# Fitting a helical minibinder to a CTLA-2-alpha-like protein

How do you grip a surface where oily side chains sit among charges and exposed backbone? That was the problem posed by our target, a CTLA-2-alpha-like protein from ray-finned fish (Actinopterygii). A binder has to cover the nonpolar patches while replacing the hydrogen bonds that polar groups would otherwise make with water. All structures and binding effects here came from computation, not measurement.

The target sequence was: MASRSTLSPRPRDPSLDSAWTEWKTKHEKQYKTEEEENFRRILWEDNLRWIEQHNKEYSEGKHTYTKGLNHFSDLTKEELSKIC

The starting binder, 93 residues long, was: GDLDDRDRRRLRRLLRRNAPFLSDILDEIDDDDEDDDEDDDDVFFRFINIVAQLSENNEDDISPEAKEEYRREVKEKLKSKSVRRRIKRLLTD

Each step mutated the best binder so far, which we will call the parent sequence.

## Step 1: D42V, I48G, Q53S and E69D

In terms of predicted binding, these mutations were a large setback from the parent sequence. On binder helix 2, D42 had formed a salt bridge with target K77, I48 had rested against target F72 and L80, and Q53 had hydrogen-bonded to the target's G68 backbone. On helix 3, E69 had bonded to target H63 and T64. The variant could not be placed reliably, so no single mutation could be blamed.

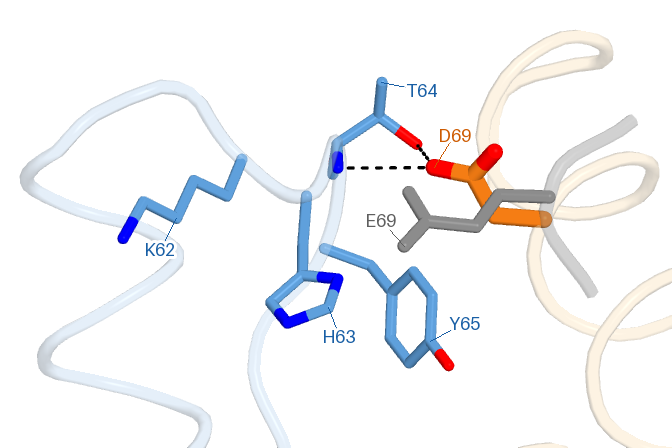
E69D beside target K62, H63, T64 and Y65, with the old side chain gray, the new one orange and target residues blue. Throughout, dashed lines are the polar contacts of just the one model drawn; some don't hold up in repeat predictions, and the text doesn't count them.

## Step 2: R86Q

With R86Q, the complex was predicted to hold about as before. On helix 4, arginine had hydrogen-bonded to target S81 and touched C84. Glutamine bonded to that serine's backbone and kept the cysteine contact, suggesting that the positive charge was dispensable. The parent sequence stood.

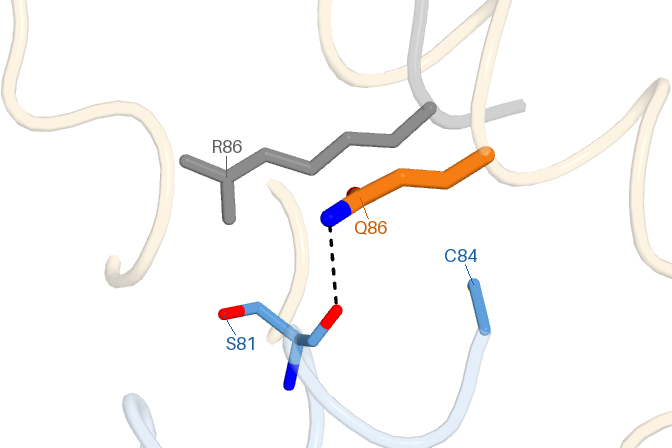
R86Q beside target S81 and C84.

## Step 3: R46K

Swapped into the parent sequence, R46K did not appreciably alter computed binding and was not kept. Both long, positive side chains lay against target W50 from helix 2, apparently doing the same job.

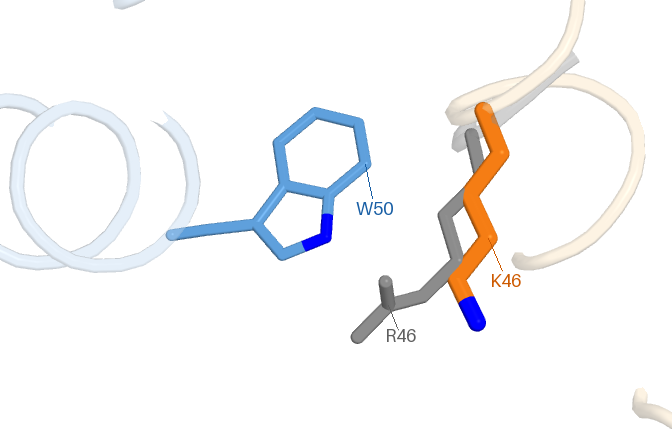
R46K next to target W50.

## Step 4: L90V

For predicted binding, L90V was neither a gain nor a loss. Leucine on helix 4 had reached target I83 and C84, whereas the shorter valine only grazed the cysteine. That packing seemed to matter little, and leucine stayed.

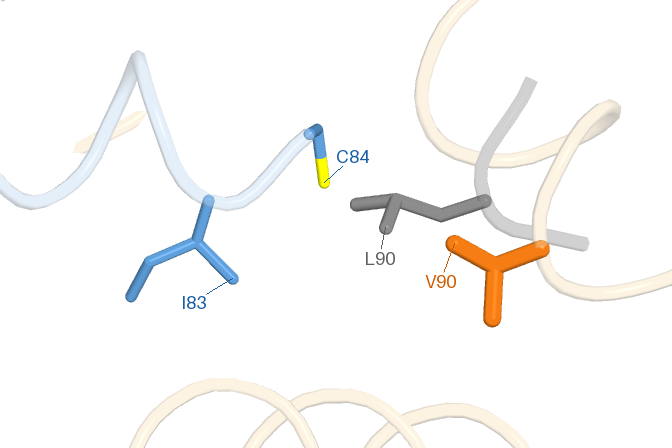
L90V with target I83 and C84.

## Step 5: R86K

Owing to R86K, the modelled complex strengthened, and this became the parent sequence. Lysine lay along target S81 and C84 without arginine's hydrogen bond. Elsewhere, binder E65 lost its hold on target T64, and binder E69 its bond to target H63. These contacts did not explain the gain.

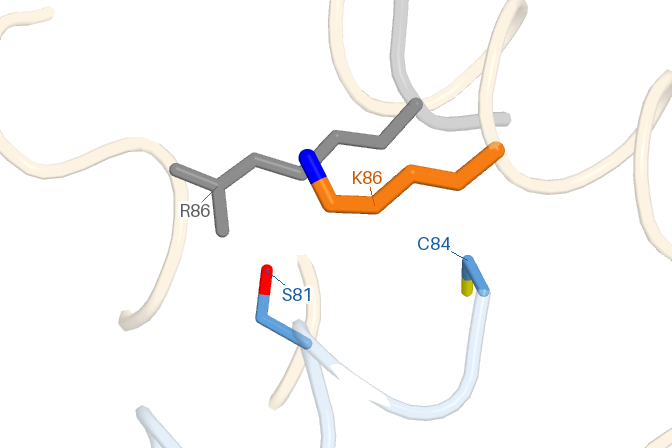
R86K near target S81 and C84.

## Step 6: R10I, D40P, F44V and E56R

Introduced together, these mutations boosted predicted binding, and all were carried forward. On helix 1, I10 kept arginine's packing against target H71 and F72 but gave up its salt bridge to target E28, which binder R6 took over.

On helix 2, position 40 made no lasting contact either way. F44 had covered target L80, S81 and C84, while V44 met only the serine. Position 56 went from brushing target K26 to brushing G68 and L69. No one mutation could claim the credit.

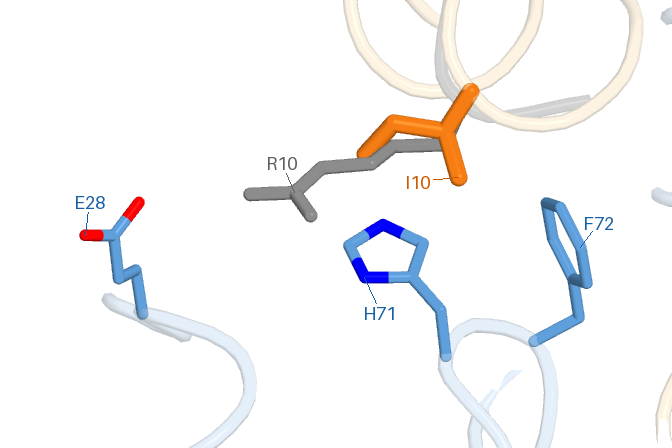
R10I among target E28, H71 and F72.

## Step 7: D42E

In terms of computed binding, D42E was level with the parent sequence and was not adopted. Aspartate by now only skimmed target K77, and the longer glutamate made a salt bridge with it. Perhaps that pairing only repaid the cost of taking water from both charges.

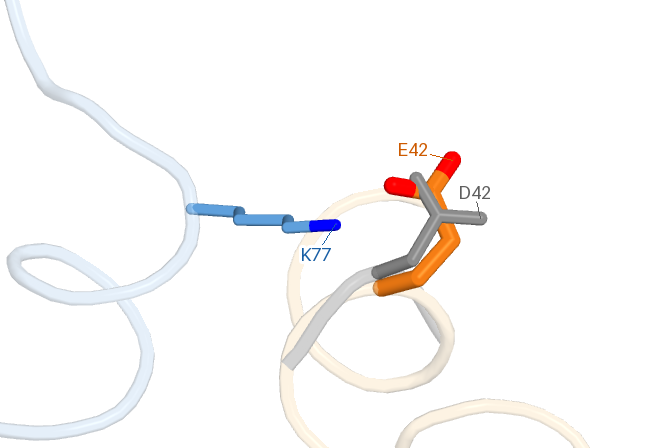
D42E beside target K77.

## Step 8: D7W, L14M, D41Y and A66Q

Owing to these mutations, the predicted complex weakened sharply, and they were dropped. Binder D7 had hydrogen-bonded to target H71, and L14 had grazed target F72. Binder D41 had bonded to target S81, and A66 had sat against target T64. Bulkier side chains may have crowded the interface, but with no dependable model of the complex, that remained a guess.

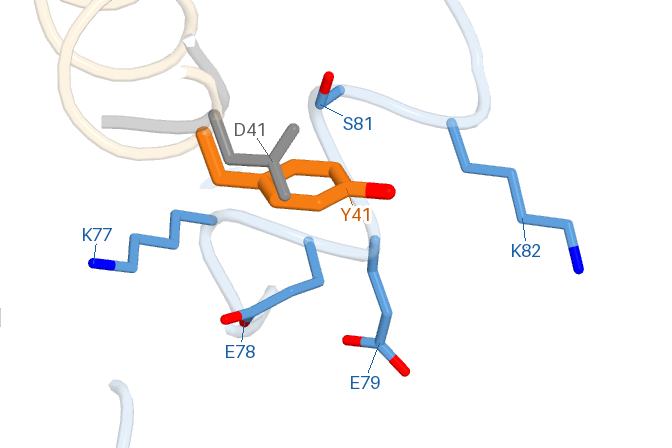
D41Y laid onto the parent's pose, with target K77, E78, E79, S81 and K82.

## Step 9: I50F

Placed in the parent sequence, I50F impaired predicted binding and was discarded. Isoleucine on helix 2 had hardly reached target Y65. Phenylalanine pressed against it, but binder E73 lost both its hydrogen bond and its packing with that tyrosine. The new ring plausibly displaced a more useful partner.

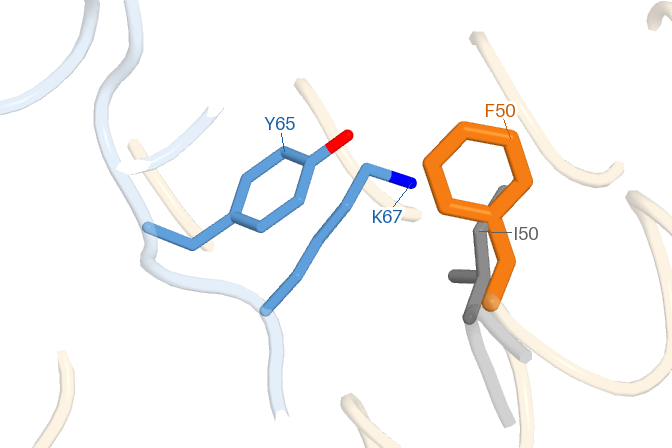
I50F with target Y65 and K67.

## Step 10: I48W

In modelled binding, I48W fell far behind the parent sequence. Isoleucine on helix 2 had touched both target F72 and L80, while tryptophan met only L80. Binder R8, L11 and Q53 also lost contacts, suggesting that the large ring fitted this hydrophobic patch poorly and disturbed the wider interface. Isoleucine stayed.

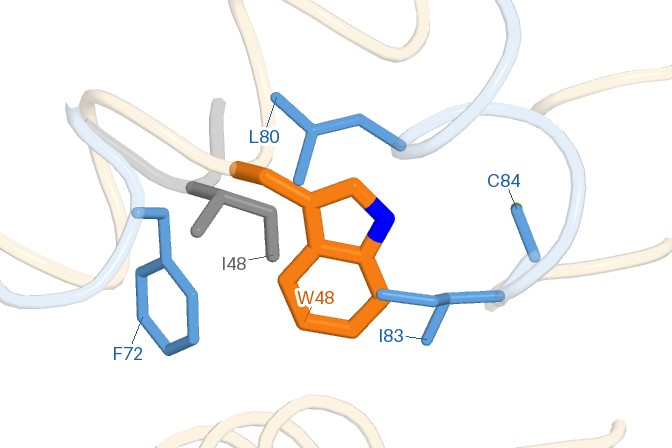
I48W among target F72, L80, I83 and C84.

## Step 11: D41N

After D41N, the complex was expected to hold as before, so aspartate remained. Asparagine removed a negative charge near target E78 and stopped touching it, while keeping the packing against target K77 and the hydrogen bond to S81. The repulsion apparently cost little.

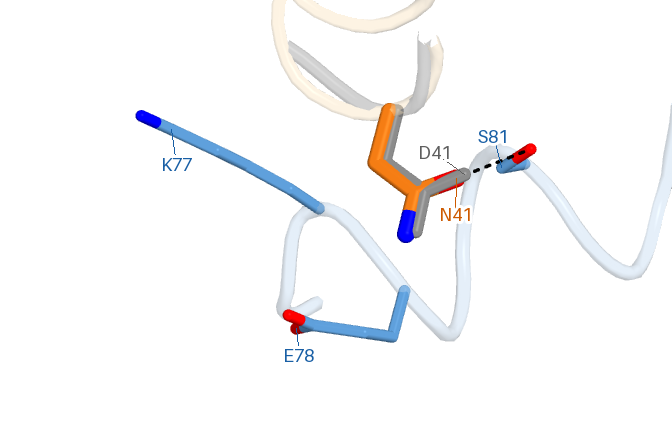
D41N beside target K77, E78 and S81.

## Step 12: Q53D

Swapped into the parent sequence, Q53D boosted computed binding and was kept. Glutamine had hydrogen-bonded to the target backbone at T66 and G68. Aspartate retained the G68 bond and added a salt bridge to target K67, while binder R56 gained hydrogen bonds to target T66 and K67. The shorter, negative side chain probably helped both by matching the lysine and by letting R56 settle against the loop.

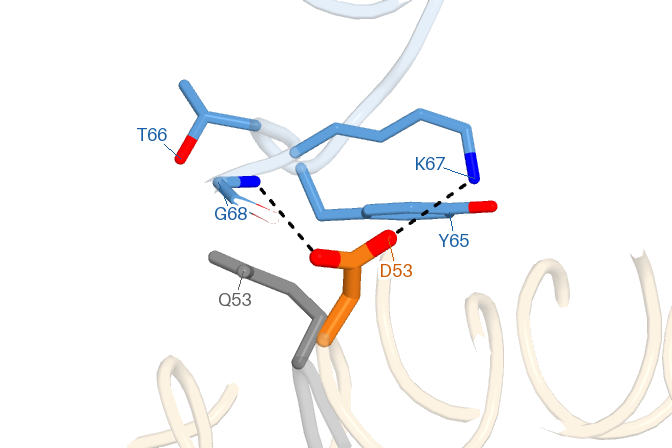
Q53D along target Y65, T66, K67 and G68.

## Step 13: R8Q, D42N, N57D and Y70E

In terms of predicted binding, this set was a long way backward and was rejected. Q8 touched target I83 but lacked arginine's bond to its backbone. N42 made closer contact with target K77, and D57 lost asparagine's faint touch on target T66. On helix 3, E70 still lay against target Y65, with a charge replacing an aromatic ring. That charge may have been costly, though it was never tested alone.

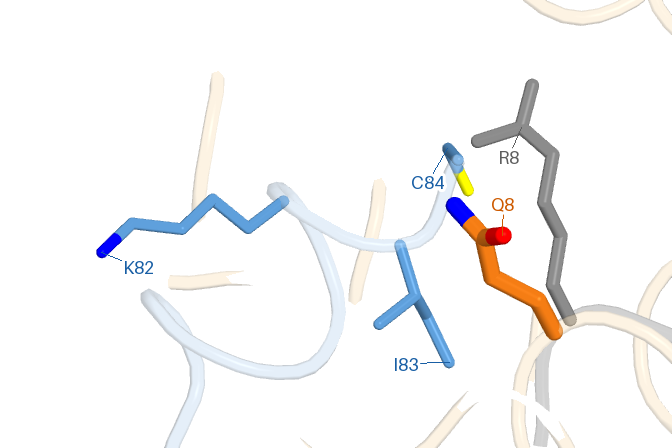
R8Q near target K82, I83 and C84.

## Step 14: D4Y, R6K, I10R and F45Y

With these mutations, the modelled complex stayed about as strong, and none was retained. D4 had only brushed target I83, whereas Y4 leaned on it and bonded to target E79. K6 traded arginine's links to target H27 and E28 for contact with H71, and R10 covered target H71 and F72 as isoleucine had. Y45 left target W50, kept K77, reached T76 and L80, and hydrogen-bonded to N47. Gains and losses may have cancelled.

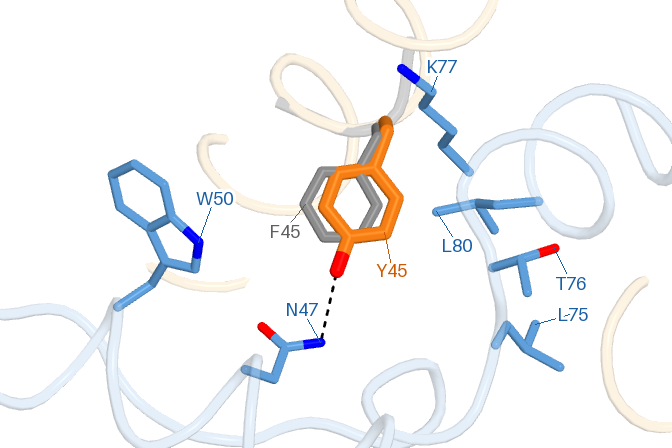
F45Y among target N47, W50, L75, T76, K77 and L80.

## Step 15: D7N, N57E, Y70L and L90I

Brought into the parent sequence, these mutations improved predicted binding and were carried forward. N7 preserved the hydrogen bond to target H71, L70 the packing against target Y65, and I90 the contact with target C84. Where N57 had barely reached the target loop, the longer E57 lay against its Y65 and bonded to its T66 backbone. That reach was a plausible contributor, but its effect was not isolated.

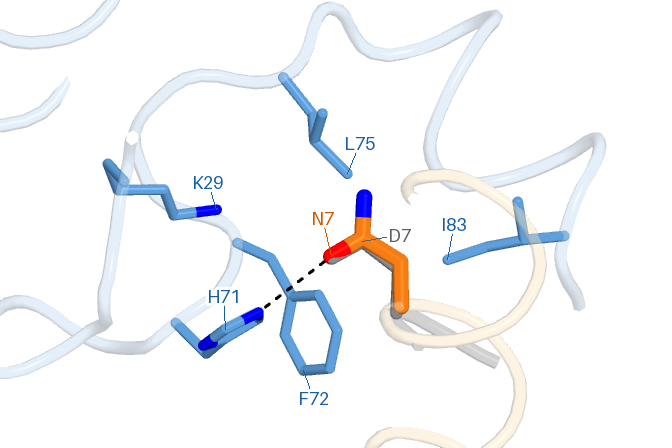
D7N with target K29, H71, F72, L75 and I83.

## Step 16: L11R, D41V, D42E and E69G

For computed binding, these mutations were a major loss, and the parent sequence stood. On helix 1, L11 had nestled among target F72, I83 and C84, whereas arginine only bonded to the I83 backbone. The replacements at 41, 42 and 69 made no stable contacts, giving up bonds to target S81, K77, H63 and T64. The binder shifted, and its N49 lost target W50 and N70. Putting a charge on an oily patch while removing polar anchors probably compounded the damage.

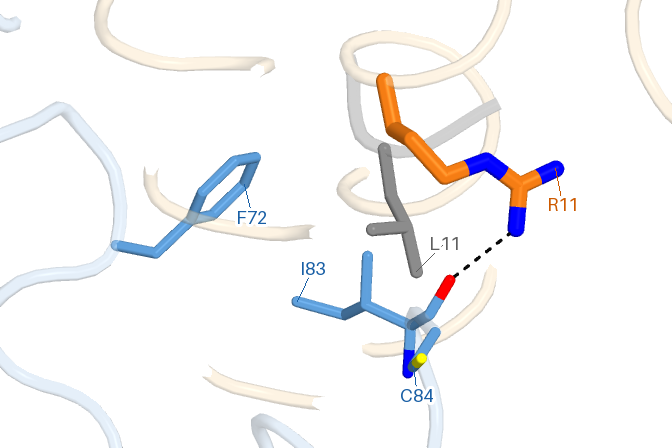
L11R beside target F72, I83 and C84.

## What the target asked of a binder

The best design came from step 15 and carried D7N, R10I, D40P, F44V, Q53D, E56R, N57E, Y70L, R86K and L90I. It was predicted to bind far better than the start, with a confidently modelled interface.

Its sequence was: GDLDDRNRRILRRLLRRNAPFLSDILDEIDDDDEDDDEDPDDVVFRFINIVADLSRENEDDISPEAKEELRREVKEKLKSKSVRRKIKRILTD

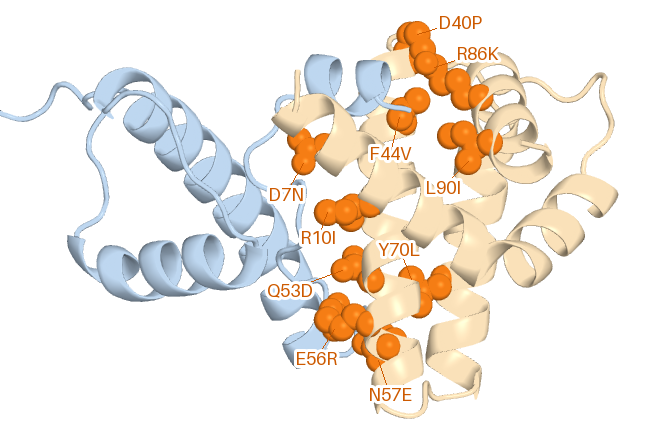
The whole final complex, with the target pale blue, the binder pale orange and side chains that differ from the start as orange spheres.

The predictions favored moderately sized hydrophobic side chains, binder L11 and I48, over target F72, L80, I83 and C84. Alongside them, binder F45 and N49 covered target W50, with the asparagine also bonding to target N70.

Along the target loop from H63 to G68, they favored matched polar partners, most clearly binder D53 opposite target K67. Binder R56, E57 and E69 bonded to the loop's backbone, while L70 and E73 held target Y65. At binder position 86, lysine was preferred to arginine or glutamine, for unclear reasons. Positions 7 and 41 accommodated small hydrogen-bonding side chains, and 42, 46 and 90 tolerated conservative swaps.

The predictions argued directly against tryptophan at binder position 48 and phenylalanine at 50. Less certainly, because these came in groups, they disfavored glycine at 48, arginine at 11, glutamate at 70, large rings at 7 and 41, and shortening E69.